Nanobody substitutions at a strand and loop surface of an archaeal cupin

A phenylalanine, set among leucines and an isoleucine and ringed by charged side chains, marks the site on this archaeal cupin domain-containing protein. The binder is a nanobody, numbered sequentially along its chain rather than by an antibody scheme. All structures and binding effects described here are inferred by computation, and none has been observed experimentally.

Target sequence: MSHPKFIEKPWGHEEVLYETSDFIVLRMFIKRGEETSLHKHLNRDEYFIIVRGKGLLFLGKRKTPIKRGKMIHIRKGQEHLWIADEDLEIIEVTTPPLNDLVRIEDKYGRVKKSETNE

Starting nanobody: EVQLVESGGGLVQAGGSLRLSCAASGFTVSKHLMTWYRQAPGKEREWVAAITVRGTLLYADSVKGRFTISRDNSKNTVYLQMNSLKPEDTAVYYCNVNRRGRSYYGKEYWGQGTQVTVSS

Predicted complex (target, then binder):
């Protein structure tokens, strides 16, 4: 098992529900009123099913309302940002490894400029 | 009584600049999702810039590096600074708010729009 079972985030958390060498199933929880970073994944597609809650997704040229039952496919390299209107629970299916995330904008200070740590 | 009033549009040469303003009343701009849209004749309306409640700035690819969204909370106004304008930026520009009610951003309000025309 190469990923922690429970992953804390400033906006909520992710929980690994099932993991194989080929794919990972996660539960994402985004607290009401929070947002993720604007980010992309270099090497993996993500498939999402909204289980509970409502919000907005900025993906490409669209600002799309999301709610229970909505299914979303985000291709590798696509920048996106989730906004939670209500507590938002999402099932995500993707591929390992989970460490290919690139943050473009982050109000929680997690974006590293110049990428030199001194 | 929510109102959004855009201003600052006009005719400008390609390569020029304009600053659009969206004066808001009936709500506080810093507490809601504010988005600039545009609509060219015969085209669907598209978002171009947004500022979230948490202050994250978002830009459509077609305007990145040329447009800047900002807000002035003392004037309850959102701005769109448009630089290096191109003929394809010609459109009616609309201010939009997704008002955050108790639990969602579901209620949208729109301004009347302001025309931007970029001549070659």
């Amino acid at each position: 098992m190469s990923h922690p079972k429970f992953i804390e985030k400033p906006w909520g958390h992710e929980e690994v529900l099932y993991e194989t060498s080929d794919f990972i199933v996660l539960r994402m929880f985004i607290k009401r009123g929070e947002e993720t970073s604007l980010h992309k994944h270099l090497n993996r597609d993500e498939y999402f099913i909204i289980v509970r809650g409502k919000g907005l997704l900025f993906l490409g040229k669209r600002k799309t309302p999301i709610k229970r039952g909505k299914m979303i496919h985000i291709r590798k390299g696509q920048e996106h940002l989730w906004i939670a209107d209500e507590d938002l629970e999402i099932i995500e299916v993707t591929t390992p490894p989970l460490n290919d995330l690139v943050r473009i904008e982050d109000k929680y200070g997690r974006v590293k400029k110049s990428e030199t740590n001194e | 009584e929510v109102q959004l009033v855009e201003s600052g549009g006009g005719l400008v040469q390609a390569g020029g600049s304009l600053r659009l303003s969206c004066a808001a009343s009936g709500f506080t701009v810093s507490k809601h999702l504010m988005t600039w849209y545009r609509q060219a004749p015969g085209k669907e309306r598209e978002w171009v810039a947004a500022i979230t409640v948490r202050g994250t700035l978002l830009y459509a690819d077609s305007v990145k590096g040329r447009f800047t969204i900002s807000r002035d909370n003392s004037k309850n106004t959102v701005y769109l600074q448009m630089n290096s304008l191109k003929p394809e930026d010609t459109a009616v520009y609309y201010c939009n708010v997704n008002r955050r009610g108790r639990s969602y951003y579901g209620k949208e309000y729109w301004g009347q729009g302001t025309q931007v025309t970029v001549s070659s």

At the start, binder Leu33, Trp47, Ala50 and Leu58 surround target Phe58. The binder's CDR2 loop meets target Glu34 and Glu35, while CDR3 reaches target Leu56, Lys63 and Asp85. Every substitution is made in the binder and compared with the running best, initially the starting design.

Trial 1 combines R54N and G55D in CDR2. Binder Arg54 forms a salt bridge with target Glu34 and packs against Glu35 and Lys107, which binder Gly55 only grazes. The variant is far inferior by the score and has no reliable pose. Trading a positive charge for a negative one beside two glutamates may be responsible, but the substitutions cannot be separated.

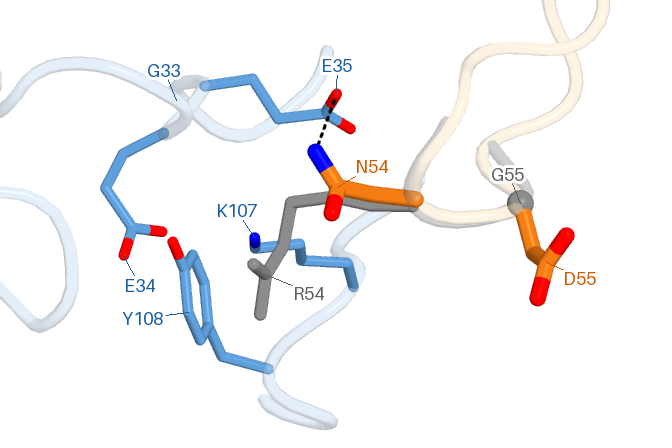
R54N and G55D near target Glu34, Glu35 and Lys107, with old side chains gray, new ones orange and target residues blue. Only one of the repeated predictions is pictured each time, with dashes for its possible hydrogen bonds; the text counts only contacts that most of the models share.

Trial 2 makes L58F in CDR2, where the leucine rests against target Leu38 and Phe58. The modelled interface deteriorates sharply, and the binder cannot be placed with confidence. Both side chains are hydrophobic, so the shape of the ring is the likely problem.

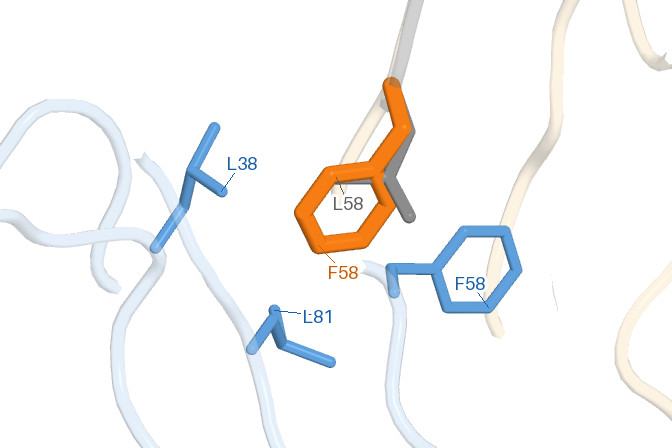
L58F overlaid on the earlier pose, with target Leu38, Phe58 and Leu81.

Trial 3 pairs T52Y with L57F in CDR2. Binder Thr52 packs against and hydrogen bonds to target Glu35, while binder Leu57 brushes target Glu105. The pair underperforms severely in silico, leaving the pose uncertain. Tyrosine may be too long to reproduce the threonine's close hydrogen bond, although this trial does not isolate it.

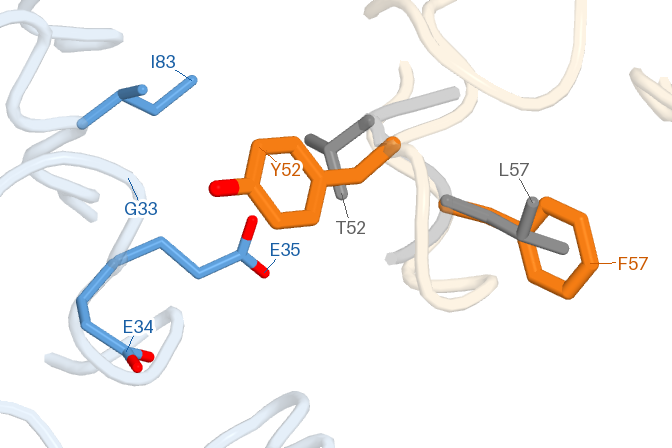
T52Y and L57F overlaid on the earlier pose, with target Glu34, Glu35 and Ile83.

Trial 4 introduces R99L in CDR3, replacing an arginine with no persistent target contact. The design is far inferior by the score and lacks a dependable pose. The contacts do not explain the loss.

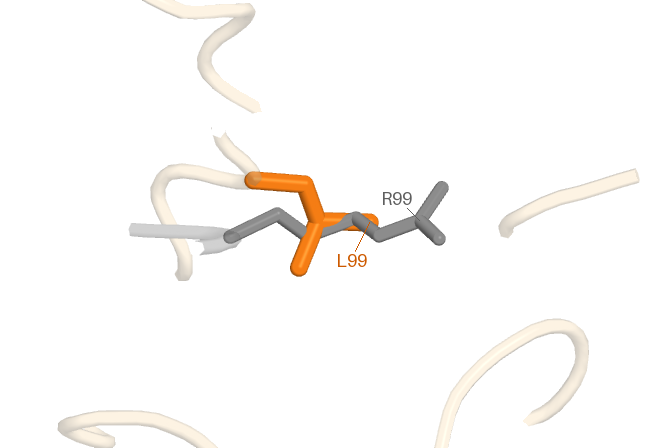
R99L overlaid on the earlier pose, with no target residue near enough to draw.

Trial 5 tests L58Y at the binder leucine that touches target Leu38 and Phe58. It underperforms by a wide margin in silico, with no credible placement. Two aromatic replacements now suggest that this hydrophobic patch suits a smaller, branched side chain.

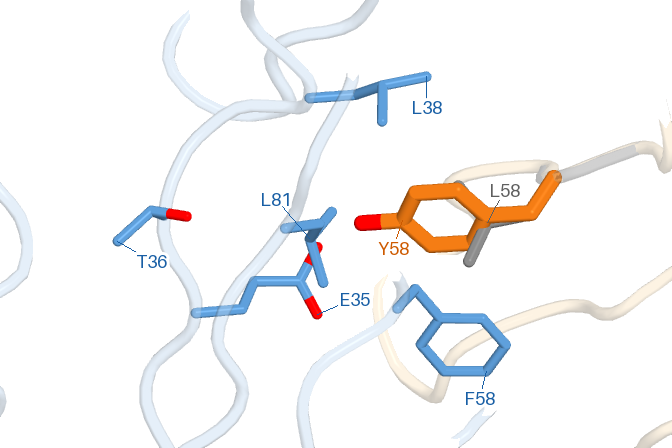
L58Y overlaid on the earlier pose, with target Leu38, Phe58 and Leu81.

Trial 6 combines L33P in CDR1 with R54K in CDR2. Binder Leu33 packs against target Phe58 and Ile83, and binder Arg54 pairs with target Glu34. The modelled interface deteriorates, and no firm pose emerges. Proline shortens the hydrophobic contact and constrains the backbone, while lysine keeps the charge but changes its geometry; either could matter.

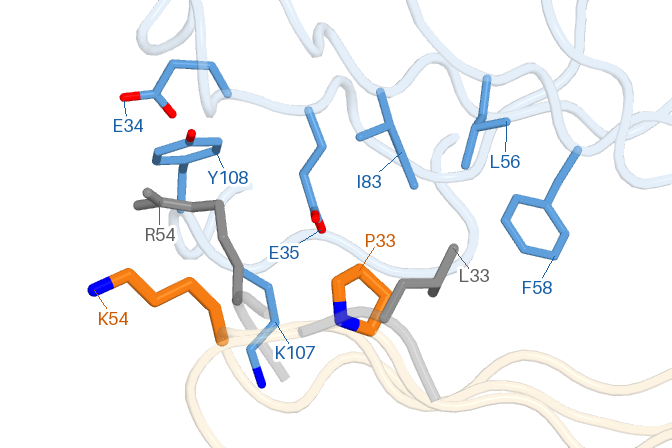
L33P and R54K overlaid on the earlier pose, with target Glu34, Glu35, Phe58 and Ile83.

Trial 7 makes V53T in CDR2, at a valine that has no lasting contact with the target. The variant is far inferior by the score, and its position is unresolved. No lost contact accounts for this, though exchanging a methyl for a hydroxyl might disturb the loop itself.

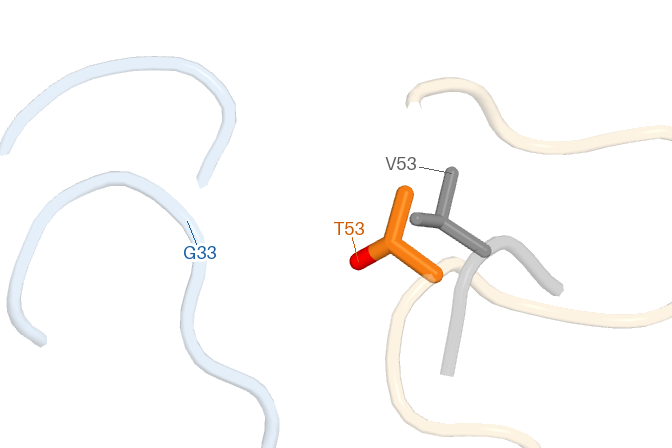
V53T beside target Gly33.

Trial 8 joins L33I in CDR1 to T56V in CDR2. Binder Leu33 lies against target Phe58 and Ile83, and binder Thr56 hydrogen bonds to target Glu35. The variant underperforms in silico and yields no trustworthy pose. Valine lacks the hydroxyl for that bond and isoleucine branches differently from leucine, so both are plausible causes.

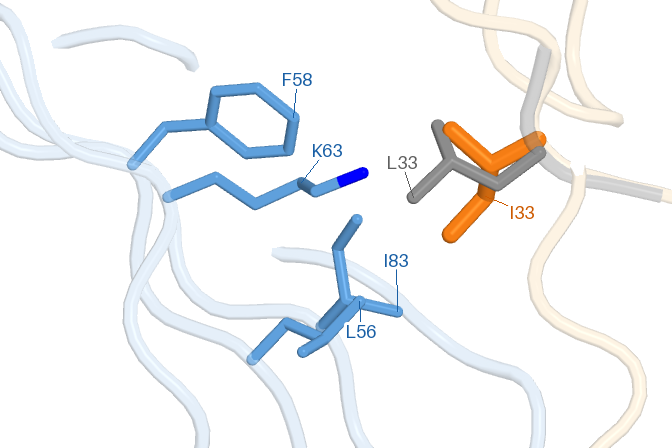
L33I overlaid on the earlier pose, with target Leu56, Phe58 and Ile83.

Trial 9 makes N98H in CDR3, where the asparagine packs against target Leu56 and hydrogen bonds to Lys63. The modelled interface improves, and the variant becomes the running best. Histidine keeps the Leu56 contact and, in place of the Lys63 bond, packs against and hydrogen bonds to target Asp85. Its ring probably suits this boundary between hydrophobic and acidic surface. Elsewhere, binder Thr56 gains contacts with target Leu81 and Glu105, while binder Tyr105 loses its packing on target Ile83 and its backbone hydrogen bond to Asp85.

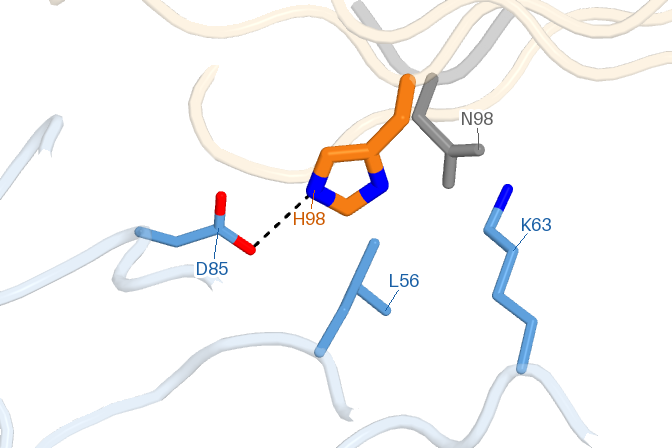
N98H with target Leu56, Lys63 and Asp85.

Trial 10 tests R54Y in CDR2. The arginine forms a salt bridge with target Glu34, a backbone hydrogen bond with Glu35, and packing contacts with Glu35 and Lys107. The variant underperforms heavily in silico and has no settled pose. Made alone, this substitution suggests that the charge or shape of arginine matters beside the acidic target loop.

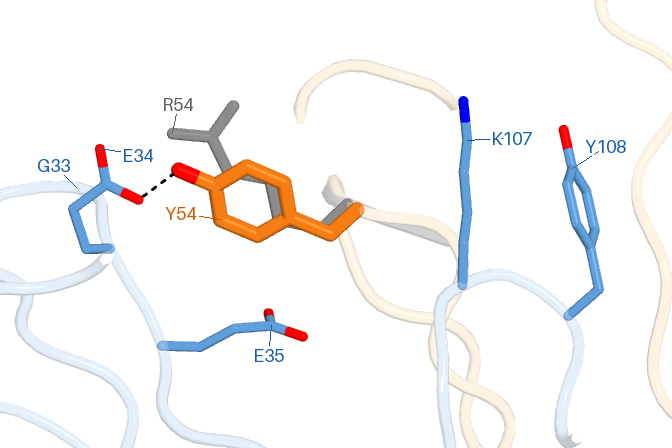
R54Y with target Glu34, Glu35 and Lys107.

Trial 11 combines G55D and T56K in CDR2. Binder Gly55 skims target Lys107, and binder Thr56 hydrogen bonds to target Glu35 while packing against Leu81 and Glu105. The modelled interface deteriorates greatly, with no convincing pose. Lysine may fit poorly in the threonine's place, or the loop may need glycine's flexibility. G55D has now appeared in two heavy losses, but never alone.

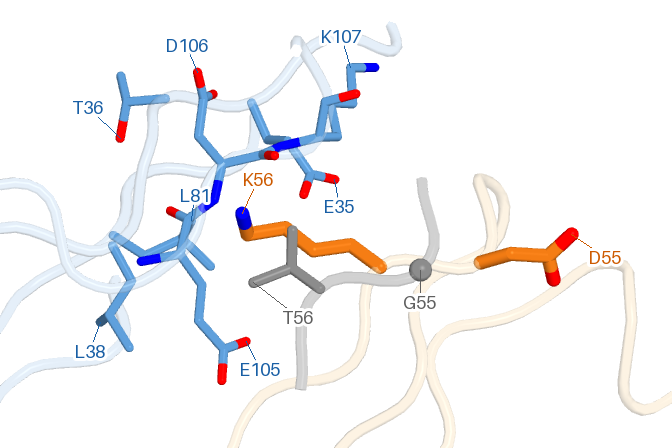
G55D and T56K with target Glu35, Leu81, Glu105 and Lys107.

Trial 12 makes Y105S in CDR3, where the tyrosine now lies against target Arg32, Asp85 and Glu86. The variant is superior by the score and replaces the running best. Serine hydrogen bonds to the backbone of target Asp85. A small polar side chain probably suits this charged edge better than a bulky ring.

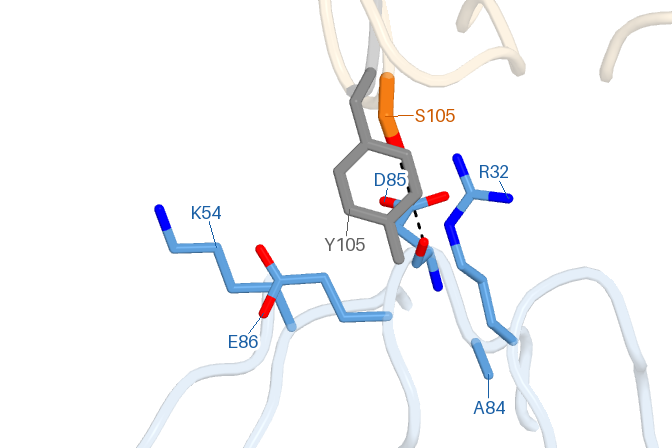
Y105S with target Arg32, Asp85 and Glu86.

Trial 13 pairs L57T in CDR2 with R102Y in CDR3. Binder Leu57 only just reaches target Leu38, and binder Arg102 sits near the like charge of target Arg32. The pair underperforms in silico. The threonine gains a hydrogen bond to target Glu105 and the tyrosine makes no stable contact, while binder His98 loses its packing on target Asp85. That loss may outweigh the new bond and the removal of the like charge, but it cannot be assigned to either substitution.

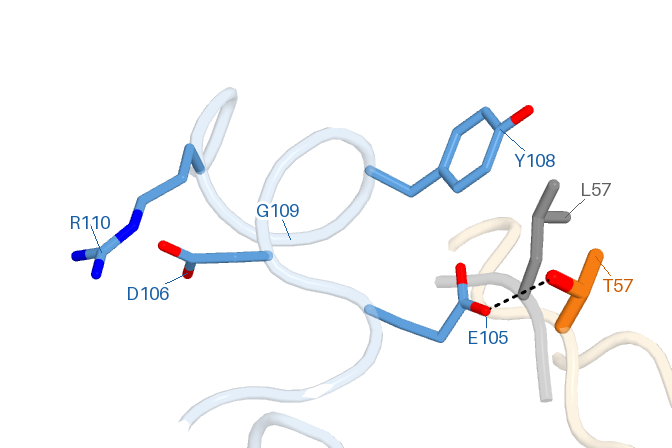
L57T with target Glu105, Asp106 and Arg110.

Trial 14 introduces Y59F in CDR2, at a tyrosine without a consistent target contact. The result is about level by the score, so the running best stands. The pose shifts, with the phenylalanine packing against target Asp106 and binder Thr68 against target Tyr108. These added contacts bring no clear predicted benefit.

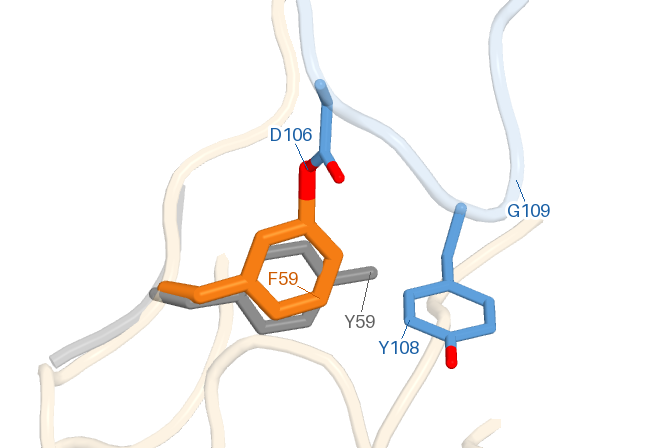
Y59F with target Asp106, Tyr108 and Gly109.

Trial 15 combines R99Y and Y104G in CDR3, where neither old residue holds a regular target contact. The variant outperforms the running best in silico, and both substitutions are carried forward. Neither new residue engages the target steadily, but their neighbours change. Binder Arg100 moves its packing from target Gly33 to Asp85, and the backbone of binder Gly101 hydrogen bonds to target Arg32. The effect is probably a reshaping of the loop, with neither substitution isolated. Given the earlier R99L result, simply removing that arginine is an unlikely explanation.

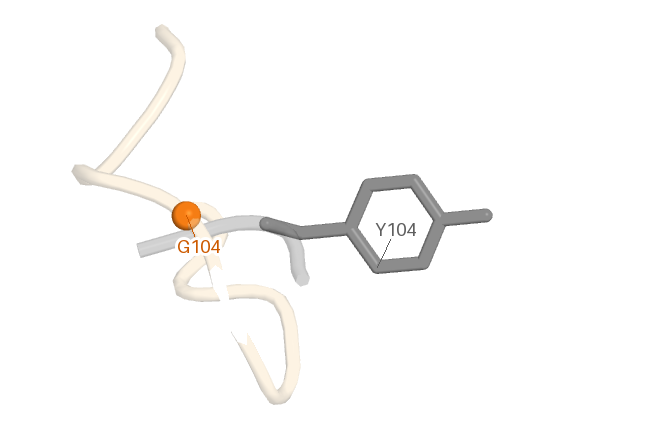
Y104G with the old binder overlaid on the new pose and no target residue near enough to draw.

Trial 16 tests R102H in CDR3, where the arginine's backbone hydrogen bonds to target Arg32. The modelled interface holds about steady, and the substitution is not adopted. Histidine keeps the same bond, as expected for a contact made through the main chain.

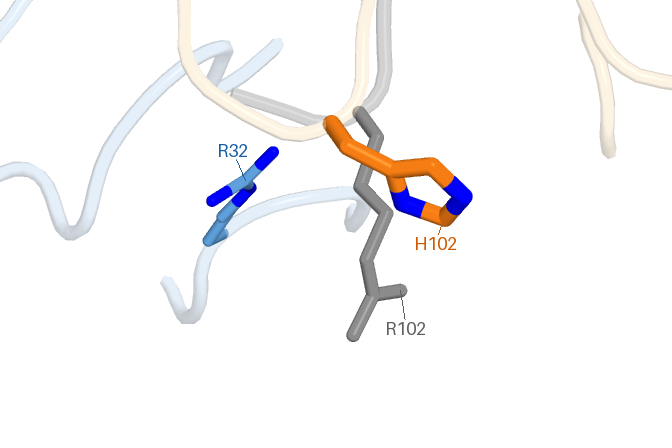
R102H beside target Arg32.

Trial 17 makes L57F alone, at the CDR2 leucine that grazes target Leu38. It performs about equally in silico and is not retained. Phenylalanine touches target Leu38 and Glu105 only lightly. This tolerance points toward T52Y as the cause of the loss in trial 3, although the binder has changed since then.

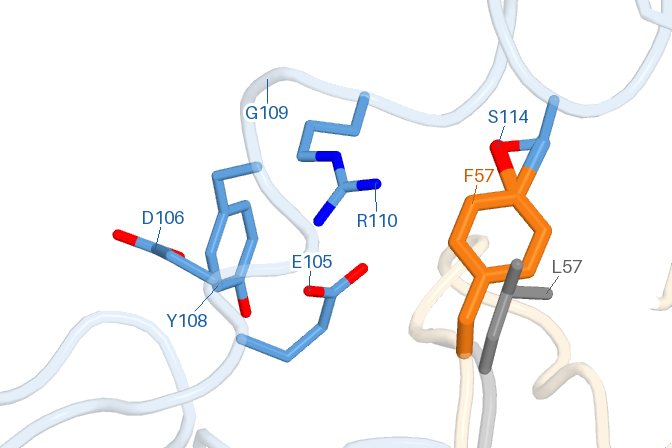
L57F with target Glu105, Asp106 and Arg110.

Trial 18 repeats L58F in the current background, where the leucine still packs against target Leu38 and Phe58. The variant is far inferior by the score. This time a pose is obtained, with the ring touching both residues and target Leu81. Binder Glu44 gains a salt bridge to target Arg62, and binder Trp47 bonds to the backbone of target Gly60. However, binder Asp61 approaches the like charge of target Glu79, and binder Tyr37, Arg54 and Thr56 lose, respectively, a hydrogen bond to target Lys63, a backbone bond to Glu35 and packing on Leu81. The larger ring appears to win local contact by displacing the surrounding interface.

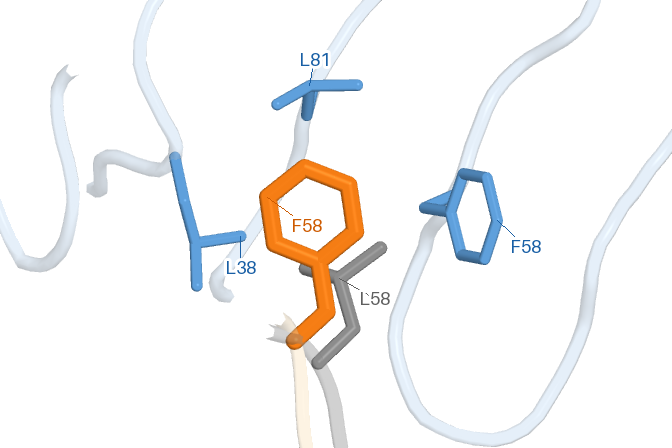
L58F with target Leu38, Phe58 and Leu81.

Trial 19 makes G106R in CDR3, at a glycine in slight contact with target Asp85. The modelled interface deteriorates, and the substitution is dropped. Arginine hydrogen bonds to the backbone of target Gly55 and packs against Pro65. These contacts do not explain the decline, though the loop may depend on glycine's flexibility.

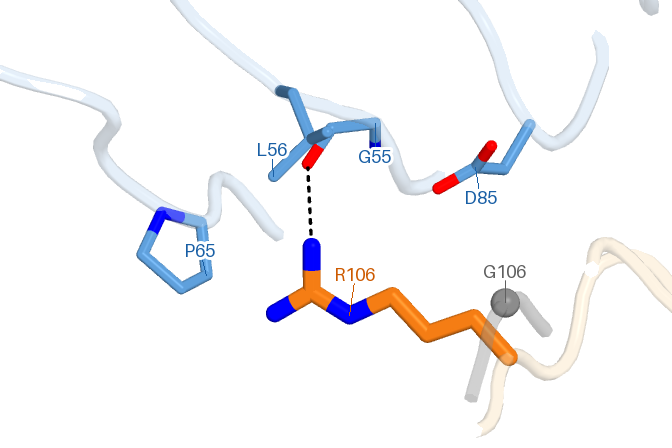
G106R with target Gly55, Pro65 and Asp85.

The best design overall comes from trial 15 and carries N98H, R99Y, Y104G and Y105S, all in CDR3. It is far superior to the start by the score, and its predicted interface has moderate confidence.

Final nanobody: EVQLVESGGGLVQAGGSLRLSCAASGFTVSKHLMTWYRQAPGKEREWVAAITVRGTLLYADSVKGRFTISRDNSKNTVYLQMNSLKPEDTAVYYCNVHYRGRSGSGKEYWGQGTQVTVSS

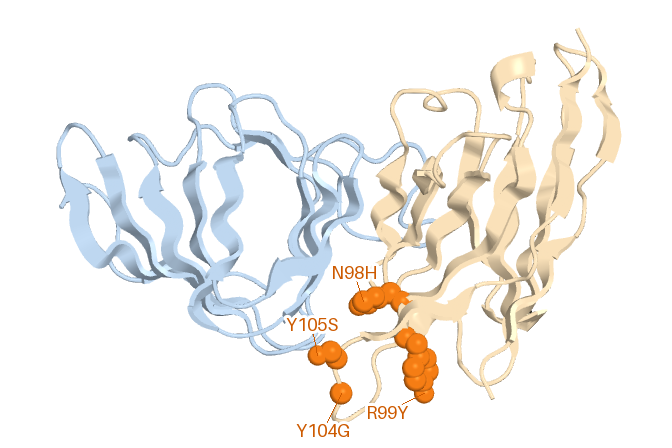
The final complex, with the target pale blue, the binder pale orange and side chains that differ from the start as orange spheres.

The predictions favor a closely fitted hydrophobic centre, with binder Leu33, Trp47, Ala50 and Leu58 around target Phe58. Leucine is preferred at binder position 58, where both aromatic replacements fare much worse. Target Glu35 is met by the small hydroxyl side chains of binder Thr52 and Thr56 and the backbone of Arg54. That arginine is worth keeping, although the final model lacks its Glu34 salt bridge and places it near target Arg110. Binder Val53 and Gly55 are also safest left alone, though the evidence for the glycine comes only from paired substitutions.

Around this centre, the models favor polar and oppositely charged partners. Target Lys63 is held by binder Tyr37, Asn96 and Glu108, and target Glu79 by binder Lys64. Target Asp85 takes a hydrogen bond from binder His98 and a salt bridge from Arg100, while binder Ser105 bonds to target Glu86 in the final model. The backbone of binder Gly101 and Arg102 meets target Arg32. The predictions favor tuning this CDR3 edge with histidine at binder position 98, a small polar residue at 105 and glycine retained at 106, while avoiding leucine at 99 and added bulk in the hydrophobic centre.